# Mutating a minibinder against a MalT-like TPR protein

The starting design is a helical minibinder of 63 residues, set against a MalT-like TPR region domain-containing protein from Strongyloidea.

Target sequence: MKDADKASKACFELAKAGERLCREGKFHEAIPRFLDALRLGTTNLSTLSAIYCQLGNAYFSVNDMDDAFIYHSYDAVVARLMHDRLGEAKAYGNMGNVKKMKEEFADALDLTRRQLSIASELDDKVS

Starting binder: MKDFTKEIKEIIEYAKDPEKNFDKIEKLVEKISDEGSDEIIKLLAQILMLASENGNEEYLKLL

Modelled complex:
């Protein structure tokens, strides 16, 4: 129990270090920090989602579109498990951007439509 | 307690190539999200972490 708490805190600290490196534009250096955070693990789904999102963004920034898509798709899964519709829509948008960069425009359109479908759903709740 | 071992193993396999398999992953995840306990949901999230690190087979032994 205490060891799991220490590992989860260490995971969060590594994710914060990766995030800082991303803000400095040091994406190649950020990636190992996020991967080390994943290896330590966390039971906090919000932390896990943030790691996947930022890892996907970092891979996107270094033009590794295959890994960018993988981690943004994992973020979509975690958002679904959390019932976080806004986070799910964000993940679909990020996956769509990867497909656009790969010039796979039919897939990009489909992912953008999924994002818009969630946005429409949430707007209906407000109205 | 529902047993989602088969679904989790399928998700791990499909997650090796999400570009081809994302729709299949989503369908299985929806079932776990709707019917699974919080413990199973957290286990799936941890398994996805290790899938991204080539640790899939190690976690299969926990199932």
């Amino acid at each position: 129990m205490k060891d799991a708490d220490k590992a989860s805190k260490a995971c969060f600290e590594l994710a914060k270090a990766g995030e800082r490196l991303c803000r400095e534009g040091k994406f190649h250096e950020a990636i190992p920090r996020f991967l080390d955070a994943l290896r330590l693990g966390t039971t906090n789904l919000s932390t896990l989602s943030a790691i996947y999102c930022q890892l996907g963004n970092a891979y996107f920034s270094v033009n590794d579109m295959d890994d960018a898509f993988i981690y943004h798709s994992y973020d979509a899964v975690v958002a679904r498990l959390m019932h976080d519709r806004l986070g799910e829509a964000k993940a679909y948008g990020n996956m769509g951007n990867v497909k656009k960069m790969k010039e796979e425009f039919a897939d990009a359109l489909d992912l953008t439509r999924r994002q818009l479908s969630i946005a429409s759903e949430l707007d209906d709740k407000v109205s | 307690m529902k047993d989602f071992t088969k679904e989790i193993k399928e998700i791990i396999e499909y997650a090796k190539d999400p570009e081809k398999n994302f729709d299949k992953i989503e369908k299985l995840v929806e079932k776990i999200s709707d019917e699974g306990s919080d413990e199973i949901i957290k286990l799936l999230a941890q398994i996805l972490m290790l899938a991204s690190e080539n640790g899939n087979e190690e976690y299969l032994k926990l199932l």

The binder's helices 2 and 3 cover a largely nonpolar target surface around Y74, V77 and L81, while the loop before helix 2 reaches target F69, K99 and K102. All structures and outcomes here are a model's predictions, unverified by experiment.

Each variant mutates the running best, initially the starting binder.

## 1. E19K

E19K scores far below the starting design. In the loop, E19 forms salt bridges with target K99 and K102. Lysine probably turns that attraction into repulsion, and the model finds no reliable placement for the binder.

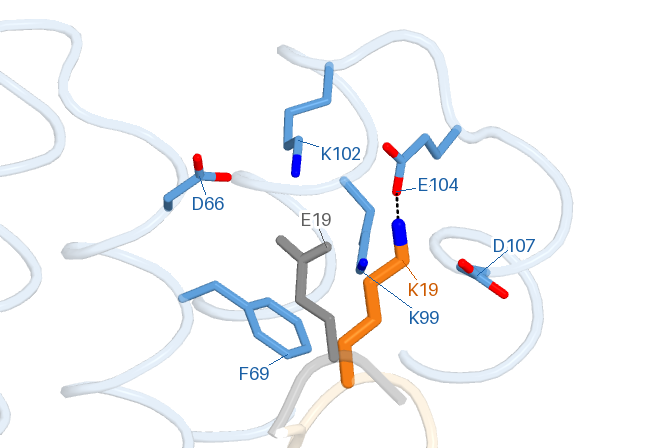
E19K near target F69, K99 and K102, with the old side chain gray, the new one orange and target residues blue. Throughout, dashed lines are the polar contacts of just the one model drawn; the description keeps to bonds found in a majority of the models.

## 2. D23Y

D23Y scores about level with the start and is not kept. On helix 2, a salt bridge to target R114 gives way to tyrosine resting against that arginine, apparently an even trade.

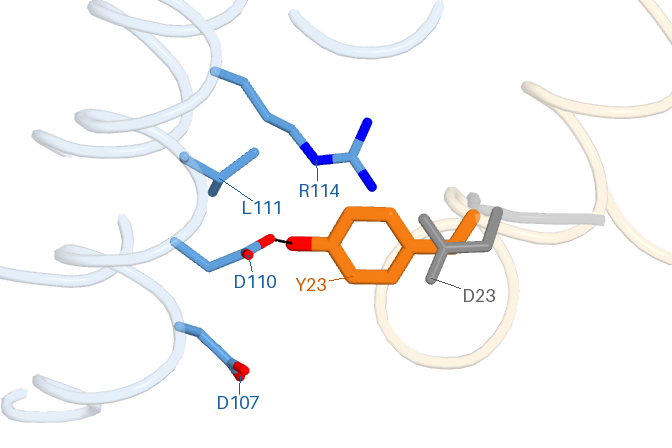
D23Y beside target L111 and R114.

## 3. M49Q

M49Q is a better predicted binder and becomes the running best. The helix 3 methionine lies against target L38, G41, T42 and L48. Glutamine still meets target L48 and hydrogen bonds to the backbone of target T42, which may outweigh the lost packing.

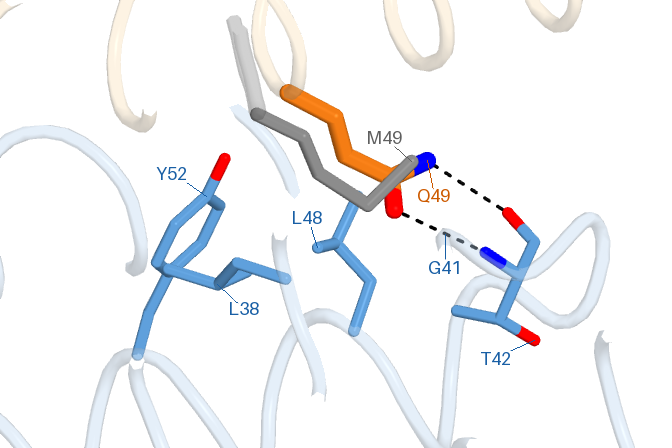
M49Q with target T42, L48 and Y52.

## 4. A45W

With A45W, the design is far less likely to bind, by the model. The helix 3 alanine only grazes target L45 and L48. Tryptophan leaves the binder's placement uncertain, perhaps because its rings do not fit the gap.

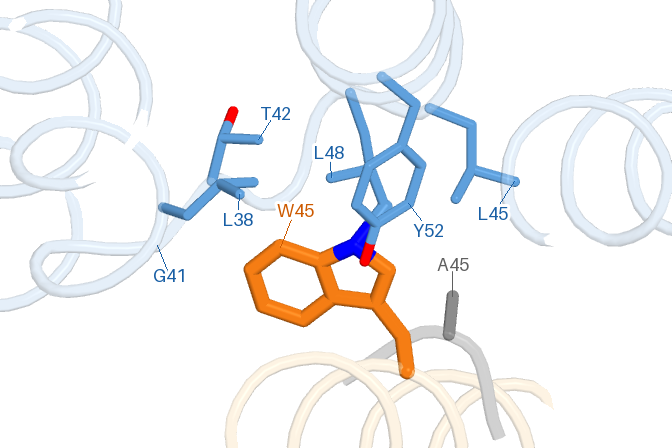
A45W near target L45 and L48.

## 5. V29I and L48I

V29I with L48I scores far below the running best. Binder V29 on helix 2 meets target V77, R80 and L81, and binder L48 on helix 3 meets target Y74 and V77. No dependable complex emerges. Both sites stay hydrophobic, so shape may matter, though neither mutation can be blamed alone.

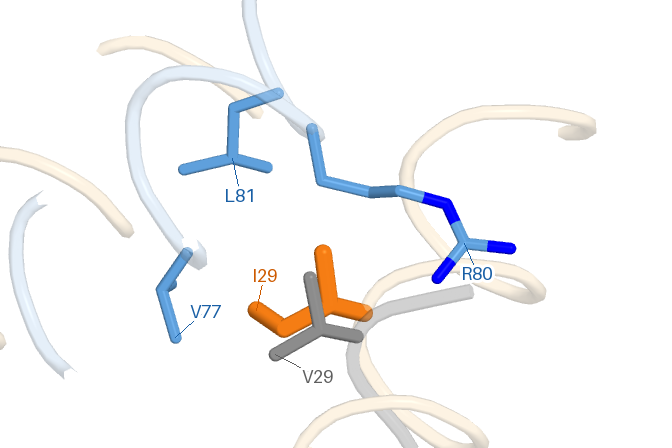
V29I facing target V77, R80 and L81.

## 6. F22T and E30D

Combining F22T and E30D gives a much poorer predicted binder. On helix 2, F22 nestles among target S73, A76, Y92 and M95, while E30 pairs with target R80. The model cannot settle on a complex. Threonine may underfill the pocket, aspartate may fall short of the arginine, or both.

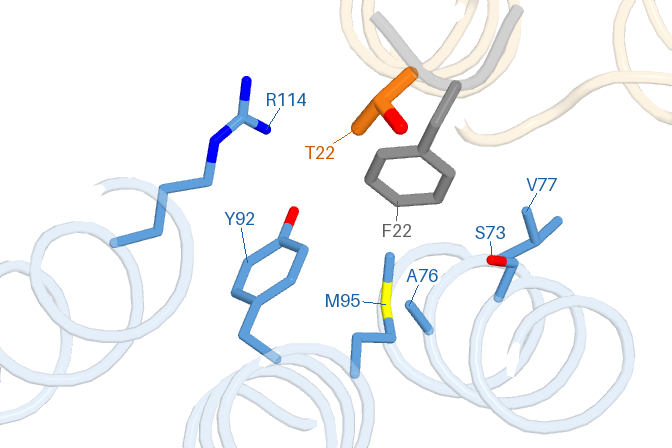
F22T among target S73, A76, Y92 and M95.

## 7. E19D and F22S

E19D plus F22S also scores far below the running best. Aspartate shortens the acid that reaches target K99 and K102, and serine removes the ring beside target Y92 and M95. No trustworthy arrangement results. The missing ring is a suspect shared with the previous variant, but is not isolated here.

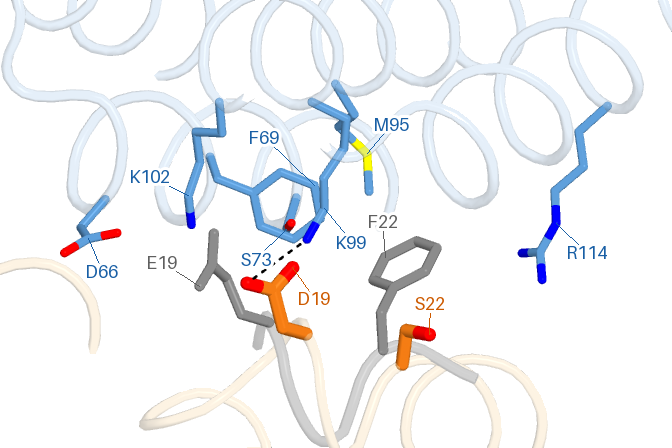
E19D and F22S near target F69, M95 and K99.

## 8. I25V

I25V is a poorer predicted binder than the running best. Either helix 2 side chain just brushes target V77, and binder P18 gains contact with target F69. These contacts do not explain the decline.

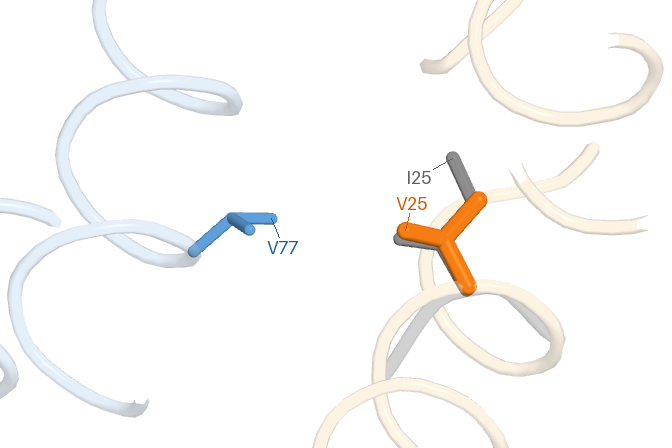
I25V beside target V77.

## 9. L48V and N56I

L48V and N56I together make binding far less likely, by the model. On helix 3, binder L48 rests on target Y74 and V77, whereas N56 has no lasting partner. The variant cannot be placed reliably. Losing leucine's fit is a plausible cause, though N56I may contribute.

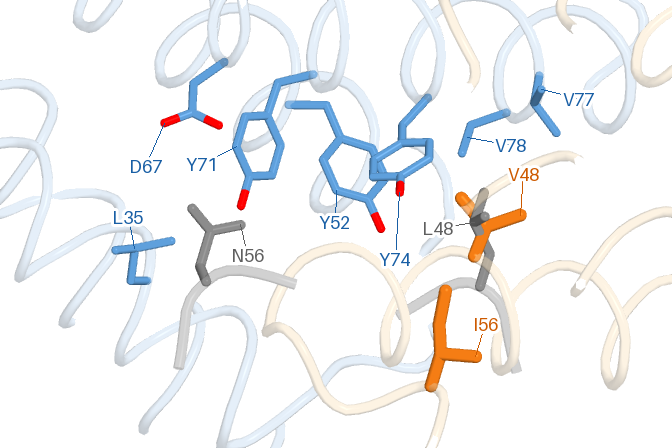
L48V and N56I with target Y52, Y71, Y74 and V77.

## 10. L60P

L60P leaves the design about as likely to bind, by the model, and is dropped. This late helix 3 leucine has no stable target contact, and proline only skims target Y74. Proline disrupts helices, but may be tolerated so near the chain's end.

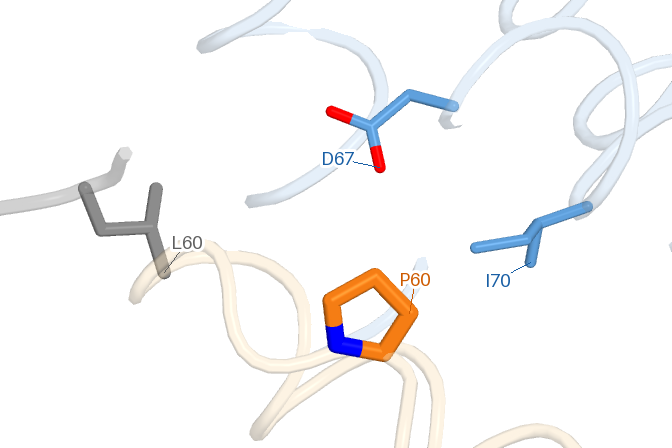
L60P near target D67 and I70, with the old binder laid onto the new pose.

## 11. S52M

S52M scores much like the running best, so serine stays. Both side chains touch target Y74 from helix 3, but the variant loses a backbone hydrogen bond with target Y71 at no evident net cost.

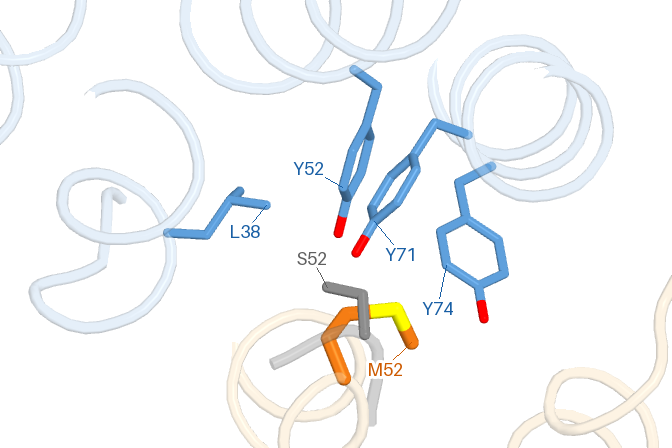
S52M with target Y52, Y71 and Y74.

## 12. E26M

E26M scores above the running best and is carried forward with M49Q. On helix 2, glutamate hydrogen bonds to target Y92 and pairs with target R114, but sits near the target's acidic E88. Methionine instead lies along target A76, V77 and R80, with a backbone hydrogen bond to that arginine.

Nonpolar packing and relief of repulsion probably outweigh the losses, which include binder A15's hydrogen bond to target Y74 and binder S33's packing against target R80.

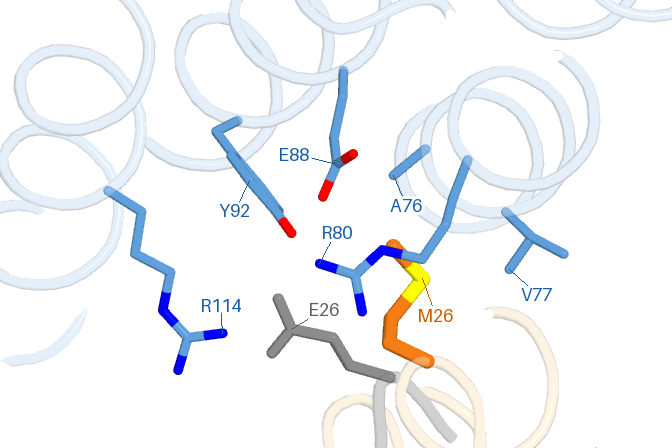
E26M among target A76, V77, R80 and E88.

## 13. F22K

F22K makes a far poorer predicted binder. Lysine abandons the phenylalanine's pocket for target L111, near the like charge of target R114. Binder L48 and Q49 also lose backbone hydrogen bonds with target Y52. This single mutation supports the inference that the ring anchors the interface.

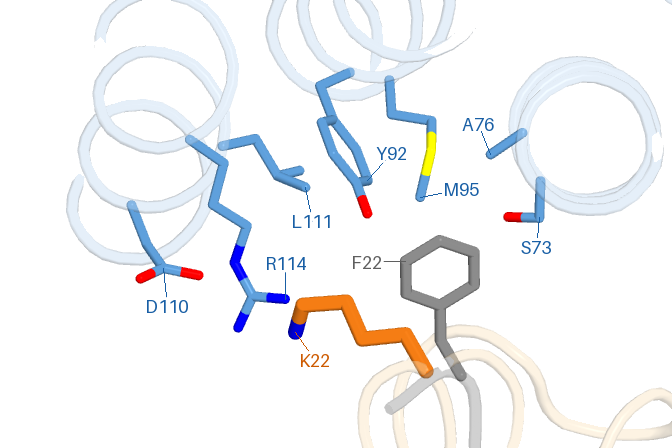
F22K with target Y92, M95, L111 and R114.

## 14. E19D and S33A

E19D with S33A is more likely to bind, by the model, and becomes the running best. D19 holds on to target F69 and K99, loses the salt bridge to target K102, and lies near target E104 and D107. On helix 2, A33 gives up serine's side-chain hydrogen bonds but still meets target L81 and H83.

Binder A15 regains its hydrogen bond to target Y74, and binder P18 reaches target S73. Neither mutation can take sole credit, but aspartate is evidently tolerated when F22 is present.

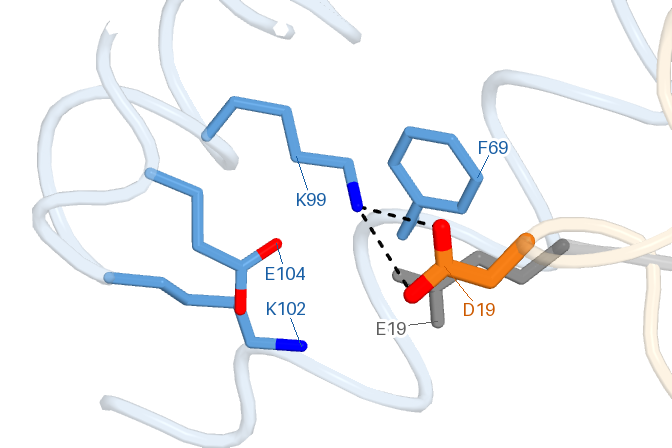
E19D near target F69, K99, K102 and E104.

## 15. A33F

A33F scores far below the running best. Phenylalanine leans on target H83 but loses alanine's backbone hydrogen bond there and its contact with target L81. Binder M26 and V29 also lose interactions with target R80, suggesting that the bulky ring displaces helix 2.

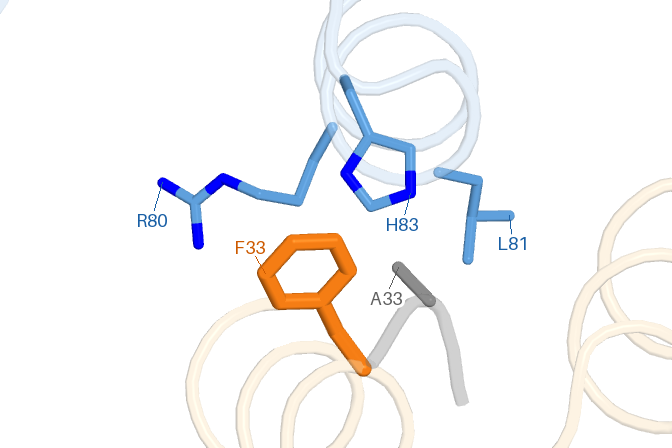
A33F beside target R80, L81 and H83.

## 16. D19T and F22P

D19T with F22P is less likely to bind, by the model. T19 loses the hold on target F69 and K99, while P22 leaves the aromatic ring's pocket and only grazes target R114. Either loss could explain the result.

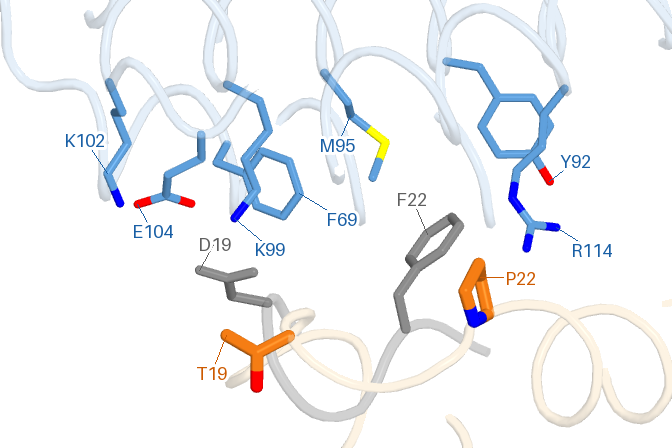
D19T and F22P with target F69, Y92, K99 and R114.

## 17. P18I and D19E

P18I and D19E yield a better predicted binder, and both are kept. In the loop, isoleucine retains proline's contacts with target I70 and S73 and extends to target Y74. The restored E19 meets target F69 and K99 as aspartate does.

Binder I25 and M26 gain packing with target V77 and E88 respectively, while binder A15 leaves target Y74 and binder L48 loses packing with target Y52. Broader hydrophobic coverage by I18 may help, though its effect is not isolated.

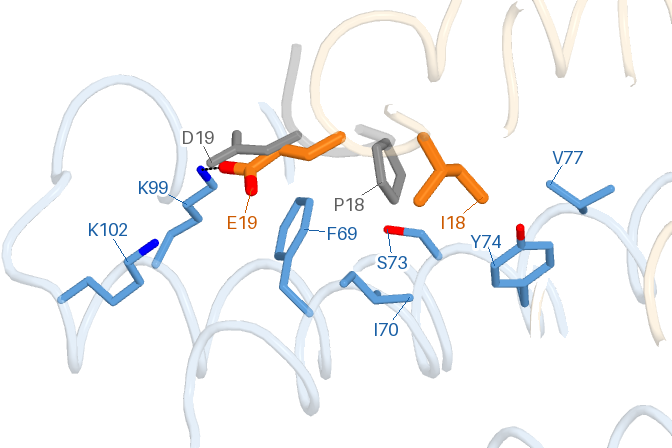
P18I and D19E near target F69, I70, Y74 and K99.

## 18. E57K

E57K scores about the same as the running best and is not adopted. Neither helix 3 side chain steadily engages the target, which probably explains why reversing the charge matters little.

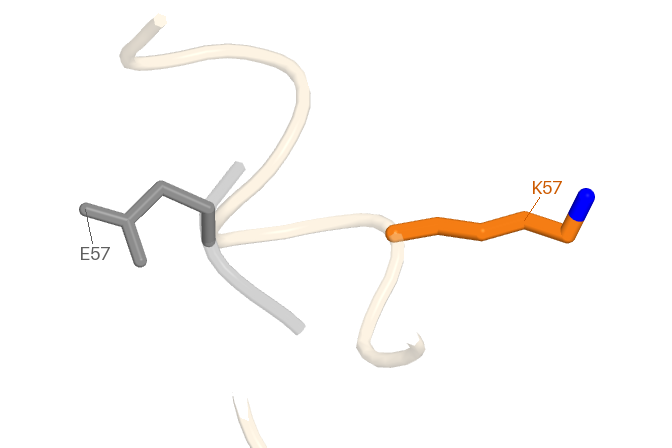
E57K, with the old binder laid onto the new pose and no target residue close enough to draw.

## 19. L60A

L60A is a comparable predicted binder, so leucine stays. Neither residue holds a target contact, consistent with this position's tolerance of proline.

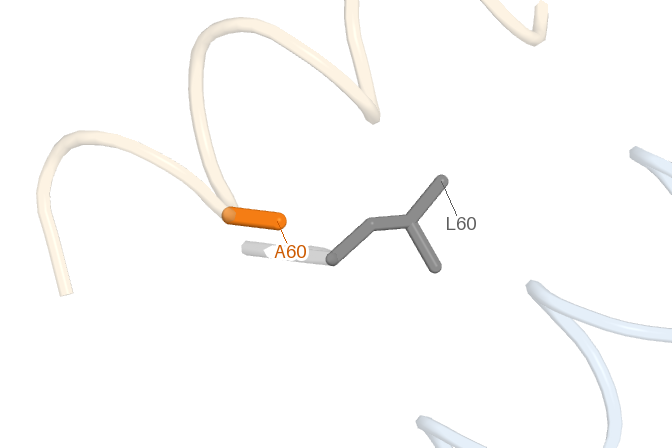
L60A, with the old binder overlaid on the new pose and no target residue near enough to show.

## What this target wants from a binder

The overall best is variant 17, which scores far above the start and has a confidently predicted interface. It carries P18I, E26M, S33A and M49Q, with position 19 back at glutamate.

Final binder: MKDFTKEIKEIIEYAKDIEKNFDKIMKLVEKIADEGSDEIIKLLAQILQLASENGNEEYLKLL

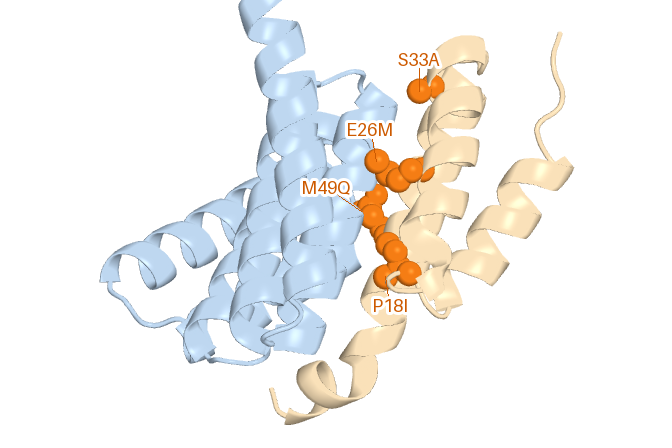
The final complex, with the target pale blue, the binder pale orange and side chains that differ from the start as orange spheres.

The predictions favor phenylalanine at binder position 22, in the pocket by target Y92 and M95, and methionine at 26, along target A76, V77 and R80. Binder I18, I25, V29 and L48 extend this hydrophobic face, although the evidence for 18, 29 and 48 comes only from paired mutations.

Around that face, they favor an acid at binder position 19 to pair with target K99, glutamine at 49 to bond with the backbone of target T42, and small residues at 33 and 45. The replacements tried at binder positions 23, 52, 57 and 60 make little difference. The predictions argue against lysine at 19, losing the ring at 22, shortening 25, and placing bulky aromatics at 33 or 45.